The target is a YdhG-like domain-containing protein. Its binding site is formed mostly by strands and their adjoining loops, and combines hydrophobic and aromatic side chains with several charged ones.

Target sequence: MAKSDNKTKPTLVSPAEFVAAVEHPTRRADGEKLLDWFEEVTGYTPRMWGPSLVGYGRYHYKYDSGREGDMLITGFSPRKANLVLYIMPGYRDMSDKLARLGKHKVGKSCLYINKLADIDMEVLREIVEDGFSYMKENYDTWPE

The binder is a helical miniprotein of 63 residues, which starts as: QPMTPDEFLAYMIADELREEGASEESAQKILEAANDSEKARAAAREAGMDEDSLDSYMSLVDR

Folding the sequences together gives this model.
Amino acid sequence: MAKSDNKTKPTLVSPAEFVAAVEHPTRRADGEKLLDWFEEVTGYTPRMWGPSLVGYGRYHYKYDSGREGDMLITGFSPRKANLVLYIMPGYRDMSDKLARLGKHKVGKSCLYINKLADIDMEVLREIVEDGFSYMKENYDTWPE
Amino acid sequence: QPMTPDEFLAYMIADELREEGASEESAQKILEAANDSEKARAAAREAGMDEDSLDSYMSLVDR
């Protein structure tokens, strides 16, 4: 069985192997810092979600339609042009922290950073800790 | 409120397409299809995402 169903990929690389293989040297170095940093902040061991997402924690969601599933609580993806950080609650109550963070762009739950040198890591920690705590207080969550 | 997993999926697919050289128009079509996974799948397929990659992303939100 070379392939299983869509929900299992027995040949997935570890998060450390994935990050070490990132071609762009700045993204690779920053990814290696984030790998350990997110583990320190969350207390959870990273896992791969899909082909390029390093995630920490898991929460359960349920739509009004009744459709439900699981997703990562927080994590990052090193891209060619930037780093994407995922903070599931979004940034509704975080405008003061974002103003102190440094260079970034935001999507709904996506935070786009060119490089870690552009931002204040202590402010990032405040942002991630707030989002992580919110998810643990409001959803069913697991470390993996 | 948190980004829904469908919205999250749409952002991940759009970012992947941009890295593969797809137009911003194609990427925006994916984002506009957030919360409709069949529409997002169709748009990603039209933009040239291969079926194995698409299945990998879709498995993140499907049960």
């Amino acid at each position: 069985m070379a392939k299983s169903d869509n929900k299992t990929k027995p040949t997935l690389v570890s998060p450390a192997e994935f990050v070490a293989a990132v071609e762009h040297p700045t993204r690779r170095a920053d990814g290696e810092k984030l790998l350990d940093w997110f583990e320190e902040v969350t207390g959870y061991t990273p896992r791969m979600w899909g082909p390029s997402l390093v995630g920490y924690g898991r929460y359960h969601y349920k739509y009004d339609s009744g459709r439900e599933g699981d997703m990562l609580i927080t994590g990052f993806s090193p891209r060619k042009a930037n780093l994407v950080l995922y903070i599931m609650p979004g940034y509704r109550d975080m405008s003061d922290k974002l103003a102190r963070l440094g260079k970034h762009k935001v999507g709904k739950s996506c935070l786009y950073i060119n490089k870690l040198a552009d931002i204040d890591m202590e402010v990032l920690r405040e942002i991630v800790e707030d989002g992580f705590s919110y998810m643990k207080e409001n959803y069913d969550t697991w470390p993996e | 409120q948190p980004m829904t997993p469908d919205e999250f999926l749409a952002y991940m697919i759009a970012d992947e397409l941009r890295e593969e050289g797809a137009s911003e128009e194609s990427a925006q079509k994916i984002l506009e299809a957030a919360n409709d996974s069949e529409k997002a799948r169709a748009a990603a397929r039209e933009a040239g995402m291969d079926e194995d990659s698409l299945d990998s992303y879709m498995s993140l939100v499907d049960r």

All structures and binding outcomes described here come from computational prediction, not from measurement. Mutations are always in the binder, and each variant is compared with the parent sequence, meaning the best design so far.

Problem: What does V61I, near the end of helix 4, do to predicted binding?

Solution: Predicted binding is essentially unchanged, and the parent sequence stays. Both residues make a backbone hydrogen bond to target Y61, an interaction that has no need of isoleucine's extra carbon. Binder R63 loses its contact with target E68.

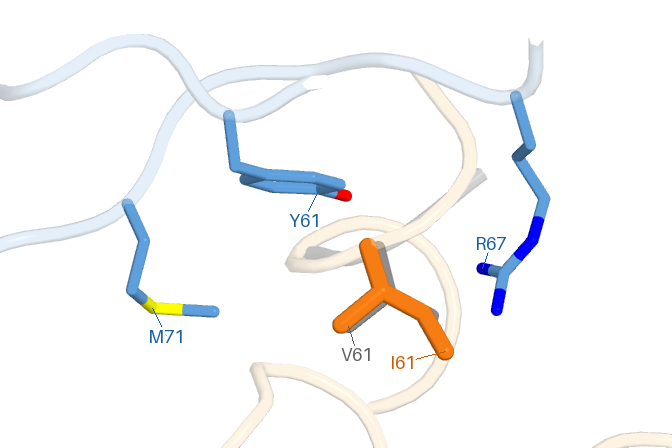
V61I with target Y61, R67 and M71; the old side chain is gray, the new one orange and the target residues blue. Each close-up shows one of several predicted models, with close polar atoms joined by dashes; the text counts only contacts that most of the models share.

Problem: How does M3N+V61L fare, changing the N-terminal loop and helix 4?

Solution: It comes out level in the prediction and is not kept. Like methionine, binder N3 lies against target K108 and S109 and forms a main-chain hydrogen bond with target M88, though a hydrogen bond to S109 disappears. Binder L61 only grazes target Y61. A salt bridge from binder E19 to target R79 appears as one from binder E7 to target K108 goes, so gains and losses may cancel.

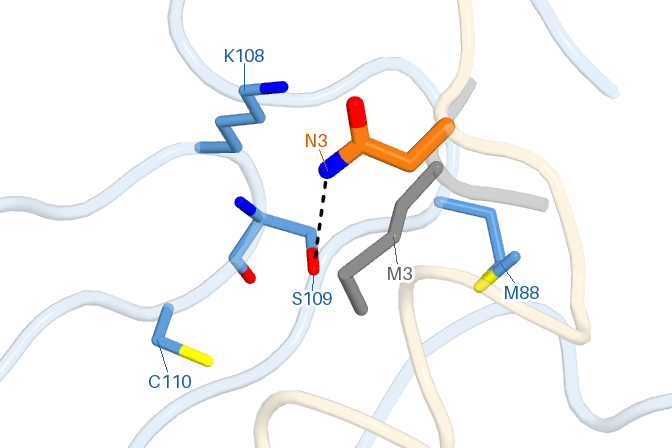
M3N with target M88, K108, S109 and C110.

Problem: What follows from P2M in the N-terminal loop?

Solution: Expected affinity stays about the same, so proline remains. Proline touches target M88 and Y139, and the longer methionine also reaches Y59, P89 and M135. Covering more of this hydrophobic patch brings no evident benefit.

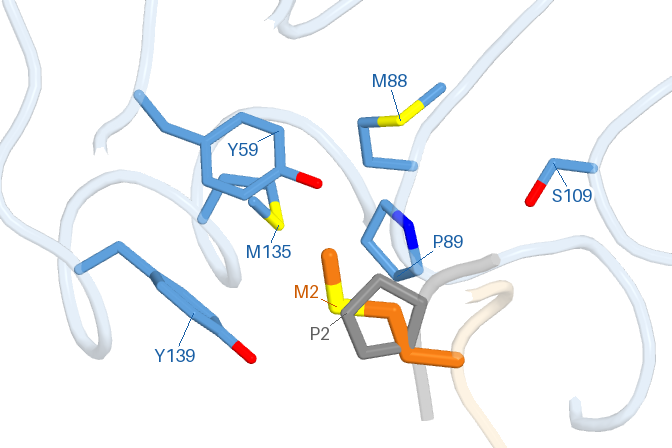
P2M with target Y59, M88, P89, M135 and Y139.

Problem: D15L+E19I makes two acidic positions in helix 1 hydrophobic. What is the effect?

Solution: The variant is expected to be a weaker binder and is dropped. In the parent sequence, binder D15 rests against target Y112, while binder E19 contacts target R79 and K80 and hydrogen-bonds to the K80 backbone. The variant cannot be placed reliably on the target, so its contacts are unknown. Removing two acids beside a basic loop is a plausible cause.

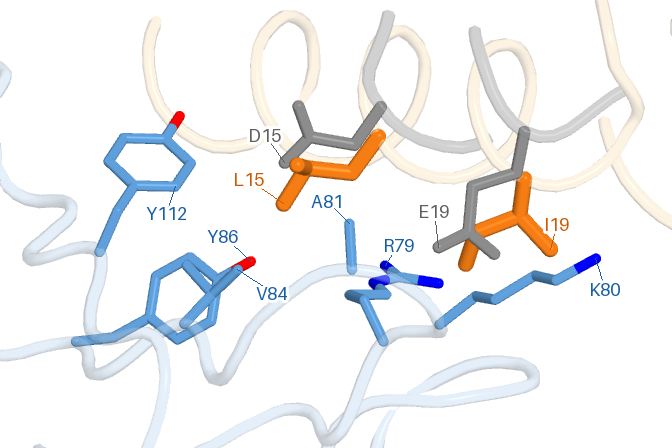
D15L+E19I with target R79, K80, V84, Y86 and Y112.

Problem: D52Q+D55N turns two acids in helix 4 into amides. Does the prediction change?

Solution: Predicted binding holds steady, and the parent sequence is retained. Neither position has a persistent contact with the target before or after, which probably explains why their charge matters little.

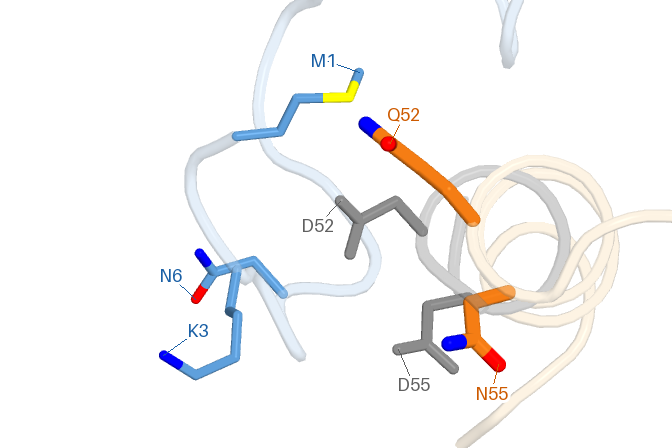
D52Q+D55N with target M1, K3 and N6.

Problem: How does E16T in helix 1 compare with the parent sequence?

Solution: The two are about even in the prediction, and glutamate stays. Its salt bridge with target R79 becomes a hydrogen bond from threonine. Binder E19 meanwhile gains a salt bridge to that arginine, which may compensate.

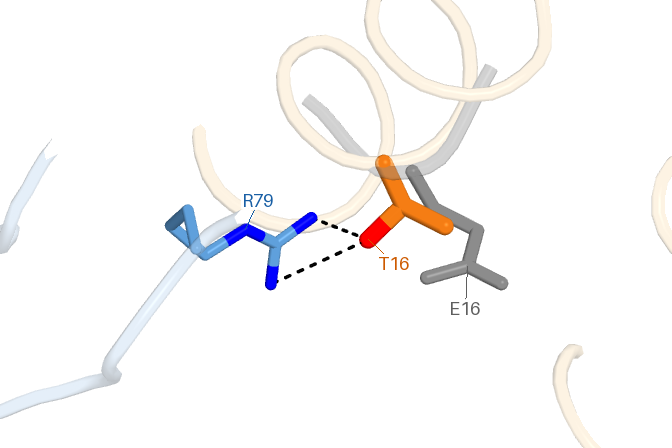
E16T with target R79.

Problem: What does R63Q do at the binder's C-terminus?

Solution: It has little effect on expected affinity and is not adopted. Arginine lies along target E68 and G69 and pairs with D70, whereas glutamine hardly reaches them. A salt bridge at a chain end may be too mobile to contribute much.

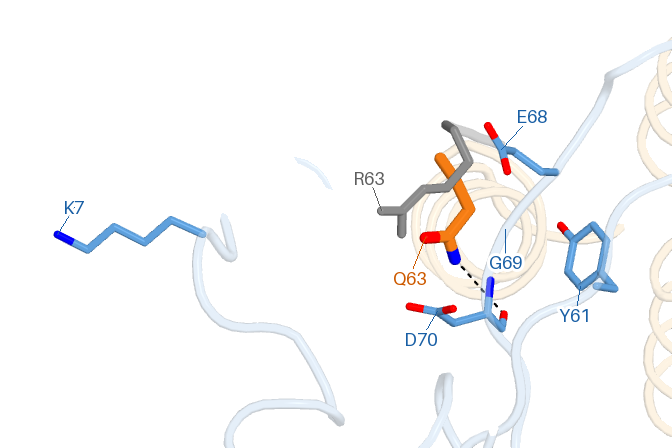
R63Q with target Y61, E68, G69 and D70.

Problem: What is the result of L60M in helix 4?

Solution: The complex is predicted to be about as stable as before, so leucine stays. The contact shifts from target W49 to G50, and binder R63 loses touch with target G69. One hydrophobic side chain seems to serve about as well as the other.

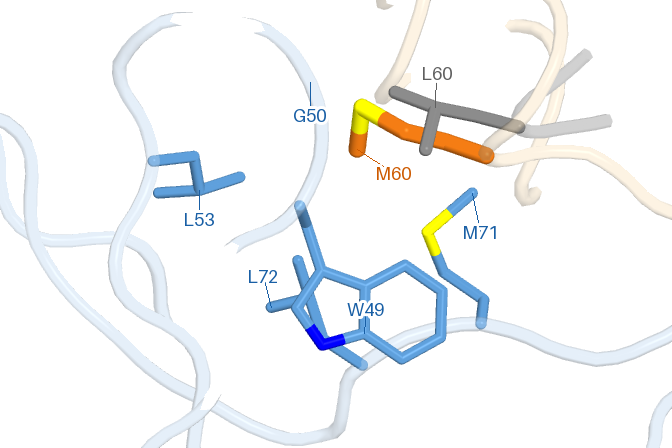
L60M with target W49, G50, L53, M71 and L72.

Problem: How does L9I+M12S in helix 1 affect the complex?

Solution: It is predicted to stabilize the complex, and the variant becomes the parent sequence. Binder L9 has no lasting target contact, but I9 meets target M71. Binder S12 preserves methionine's contact with target L53 and adds a backbone hydrogen bond to target R79. In helix 4, binder Y57 now reaches target L53, and binder V61 makes a backbone hydrogen bond to target R67. The smaller serine may let the helices settle closer, but the two mutations' contributions cannot be separated.

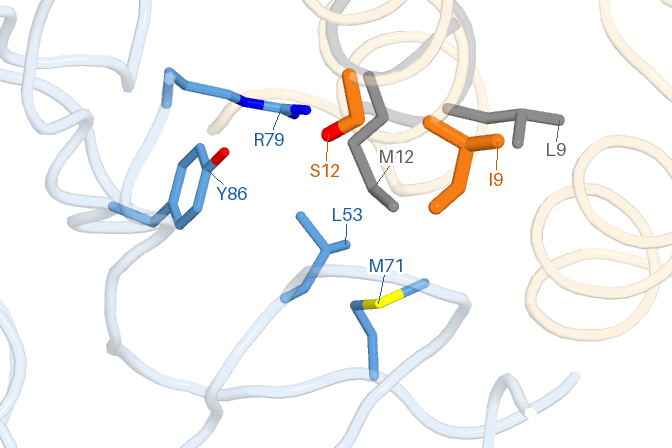
L9I+M12S with target L53, M71, R79 and Y86.

Problem: F8Y+L60Y puts tyrosines in helices 1 and 4. What happens?

Solution: Predicted binding is much weaker, and both mutations are discarded. In the parent sequence, binder F8 sits among target L53, M71, L72, Y86 and M88, and binder L60 leans on target W49. No dependable arrangement emerges for the variant. Burying a hydroxyl in that hydrophobic pocket could be costly, as could a bulky ring at binder position 60.

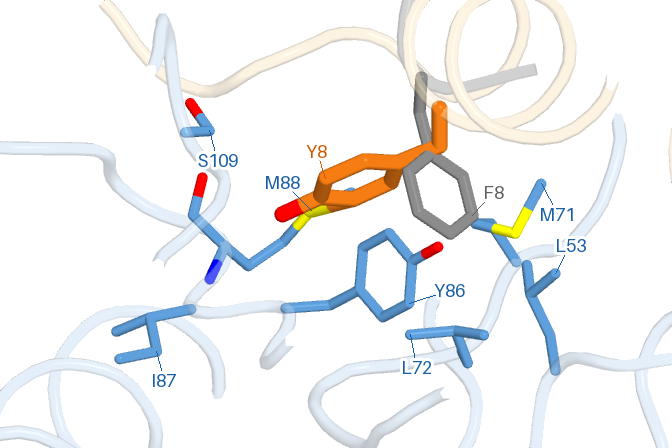
F8Y with target L53, M71, L72, Y86 and M88.

Problem: What about F8L alone, in helix 1?

Solution: This variant comes out far ahead in the prediction and is the new parent sequence. Leucine touches the same target residues as phenylalanine: L53, M71, L72, Y86 and M88. Nearby, binder P5 gains contact with target M71 and binder Y11 with target G107 and C110, while binder E7 loses packing against target K108. The pocket contacts alone do not explain so large a gain; a smaller aliphatic side chain may fit more easily and seat the helix better.

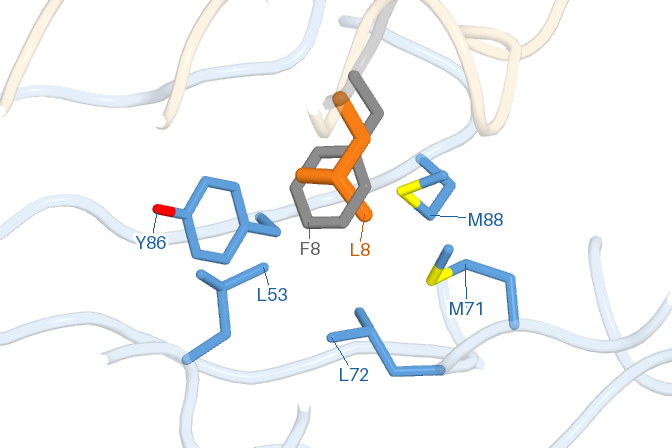
F8L with target L53, M71, L72, Y86 and M88.

Problem: How does Q1G+P2M in the N-terminal loop perform?

Solution: Expected affinity is about the same, and neither mutation is carried forward. Binder Q1 only brushes target P89, whereas glycine makes a backbone hydrogen bond to target S109. Binder P2 now contacts target P89, Y134 and Y139, and methionine trades Y134 for Y59, M88 and M135. Helix 4 loses contacts with target R79 and G50, possibly offsetting these additions.

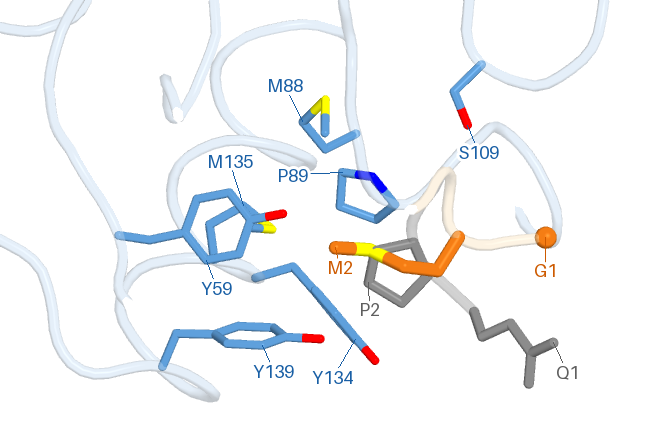
Q1G+P2M with target Y59, M88, P89, S109, Y134, M135 and Y139.

Problem: What do the conservative mutations E19D+V61I do in helices 1 and 4?

Solution: Together they are expected to enhance affinity, and both enter the parent sequence. Binder D19 keeps glutamate's contacts with target R79 and K80, adding a salt bridge to R79 and a hydrogen bond to the K80 backbone. Target R79 also gains contact with binder D15 while losing hydrogen bonds with binder S12 and Y57. Binder I61 retains the backbone hydrogen bond to target R67. The shorter acid may suit this basic loop, although it is not tested alone.

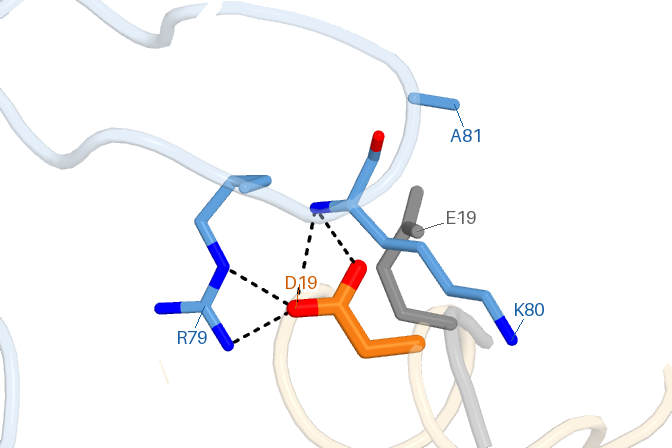
E19D with target R79, K80 and A81.

Problem: What is the effect of D15L by itself in helix 1?

Solution: It is expected to reduce affinity, so aspartate stays. Binder D15 contacts target R79 and hydrogen-bonds to target Y112. Leucine lies against target V84 and Y112 but gives up the hydrogen bond and the arginine contact, and binder L8 loses touch with target L53. The added hydrophobic contact apparently cannot replace the polar ones.

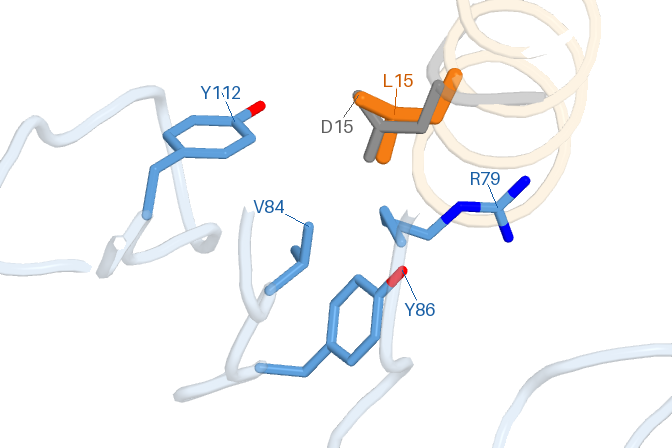
D15L with target R79, V84, Y86 and Y112.

Problem: How does I9S in helix 1 fare?

Solution: The variant comes out behind in the prediction and is set aside. Isoleucine rests on target M71, while serine makes no consistent target contact. A small polar side chain probably leaves this hydrophobic surface less well covered.

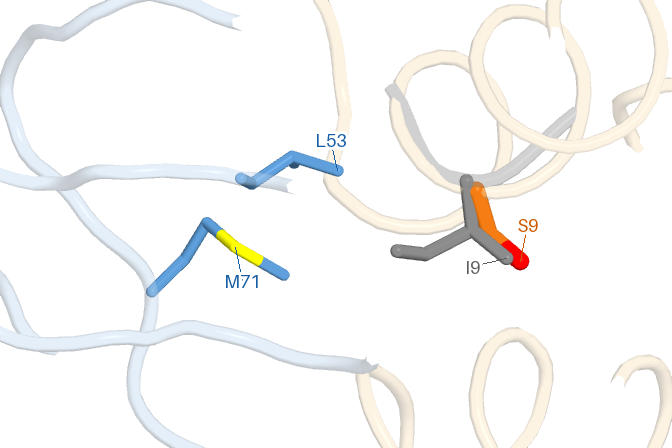
I9S with target L53 and M71.

Problem: D19W+Y57W places tryptophans in helices 1 and 4. What follows?

Solution: The pair is predicted to destabilize the complex greatly and is not kept. Binder W19 touches target K80 and A81 but lacks aspartate's salt bridge and hydrogen bond. Binder W57 stays on target P51 and adds L53, but loses tyrosine's hydrogen bond to target S52. Binder L8 also parts from target L53 and L72, and binder D15 from target R79, suggesting that the added bulk disturbs the seating of helix 1.

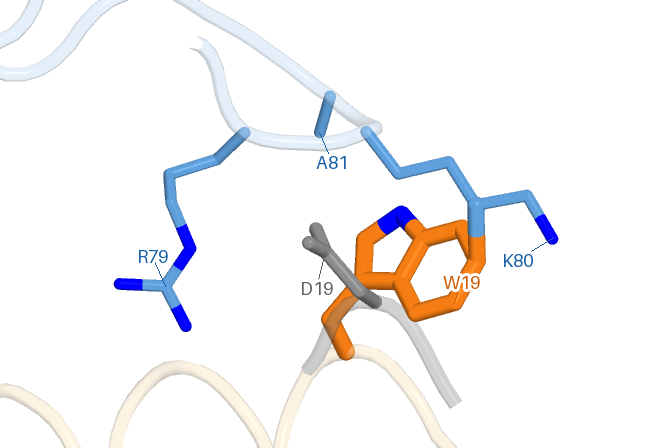
D19W with target R79, K80 and A81.

The best design carries F8L+L9I+M12S+E19D+V61I. It has a confidently modelled interface and is expected to be a much stronger binder than the starting design.

Its sequence: QPMTPDELIAYSIADELRDEGASEESAQKILEAANDSEKARAAAREAGMDEDSLDSYMSLIDR

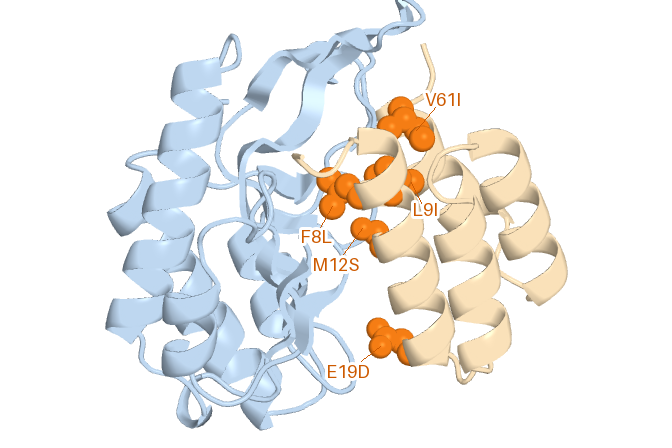
The final complex, with the target pale blue, the binder pale orange and the side chains that differ from the start as orange spheres.

The predictions favor a binder whose first helix offers this target a hydrophobic stretch followed by an acidic one. At binder position 8 they strongly prefer leucine to phenylalanine for the pocket of target L53, M71, L72, Y86 and M88. They favor isoleucine at position 9, against target M71, in a design that also has a small serine at 12. Further along, they favor aspartate at 15, facing target Y112 and R79, and the best design has another aspartate at 19, facing target R79 and K80.

Around this core, the modelled binder holds target M88 through the backbone of position 3, target Y63 and R67 through D6, and target W49 to S52 through Y57 and L60. Extra contacts at the binder's N-terminus bring no predicted gain, and removing charge at positions 52, 55 or 63 changes little. The predictions argue against serine at 9 and leucine at 15. They also disfavor the paired changes that put hydrophobic residues at 15 and 19, tyrosines at 8 and 60, or tryptophans at 19 and 57.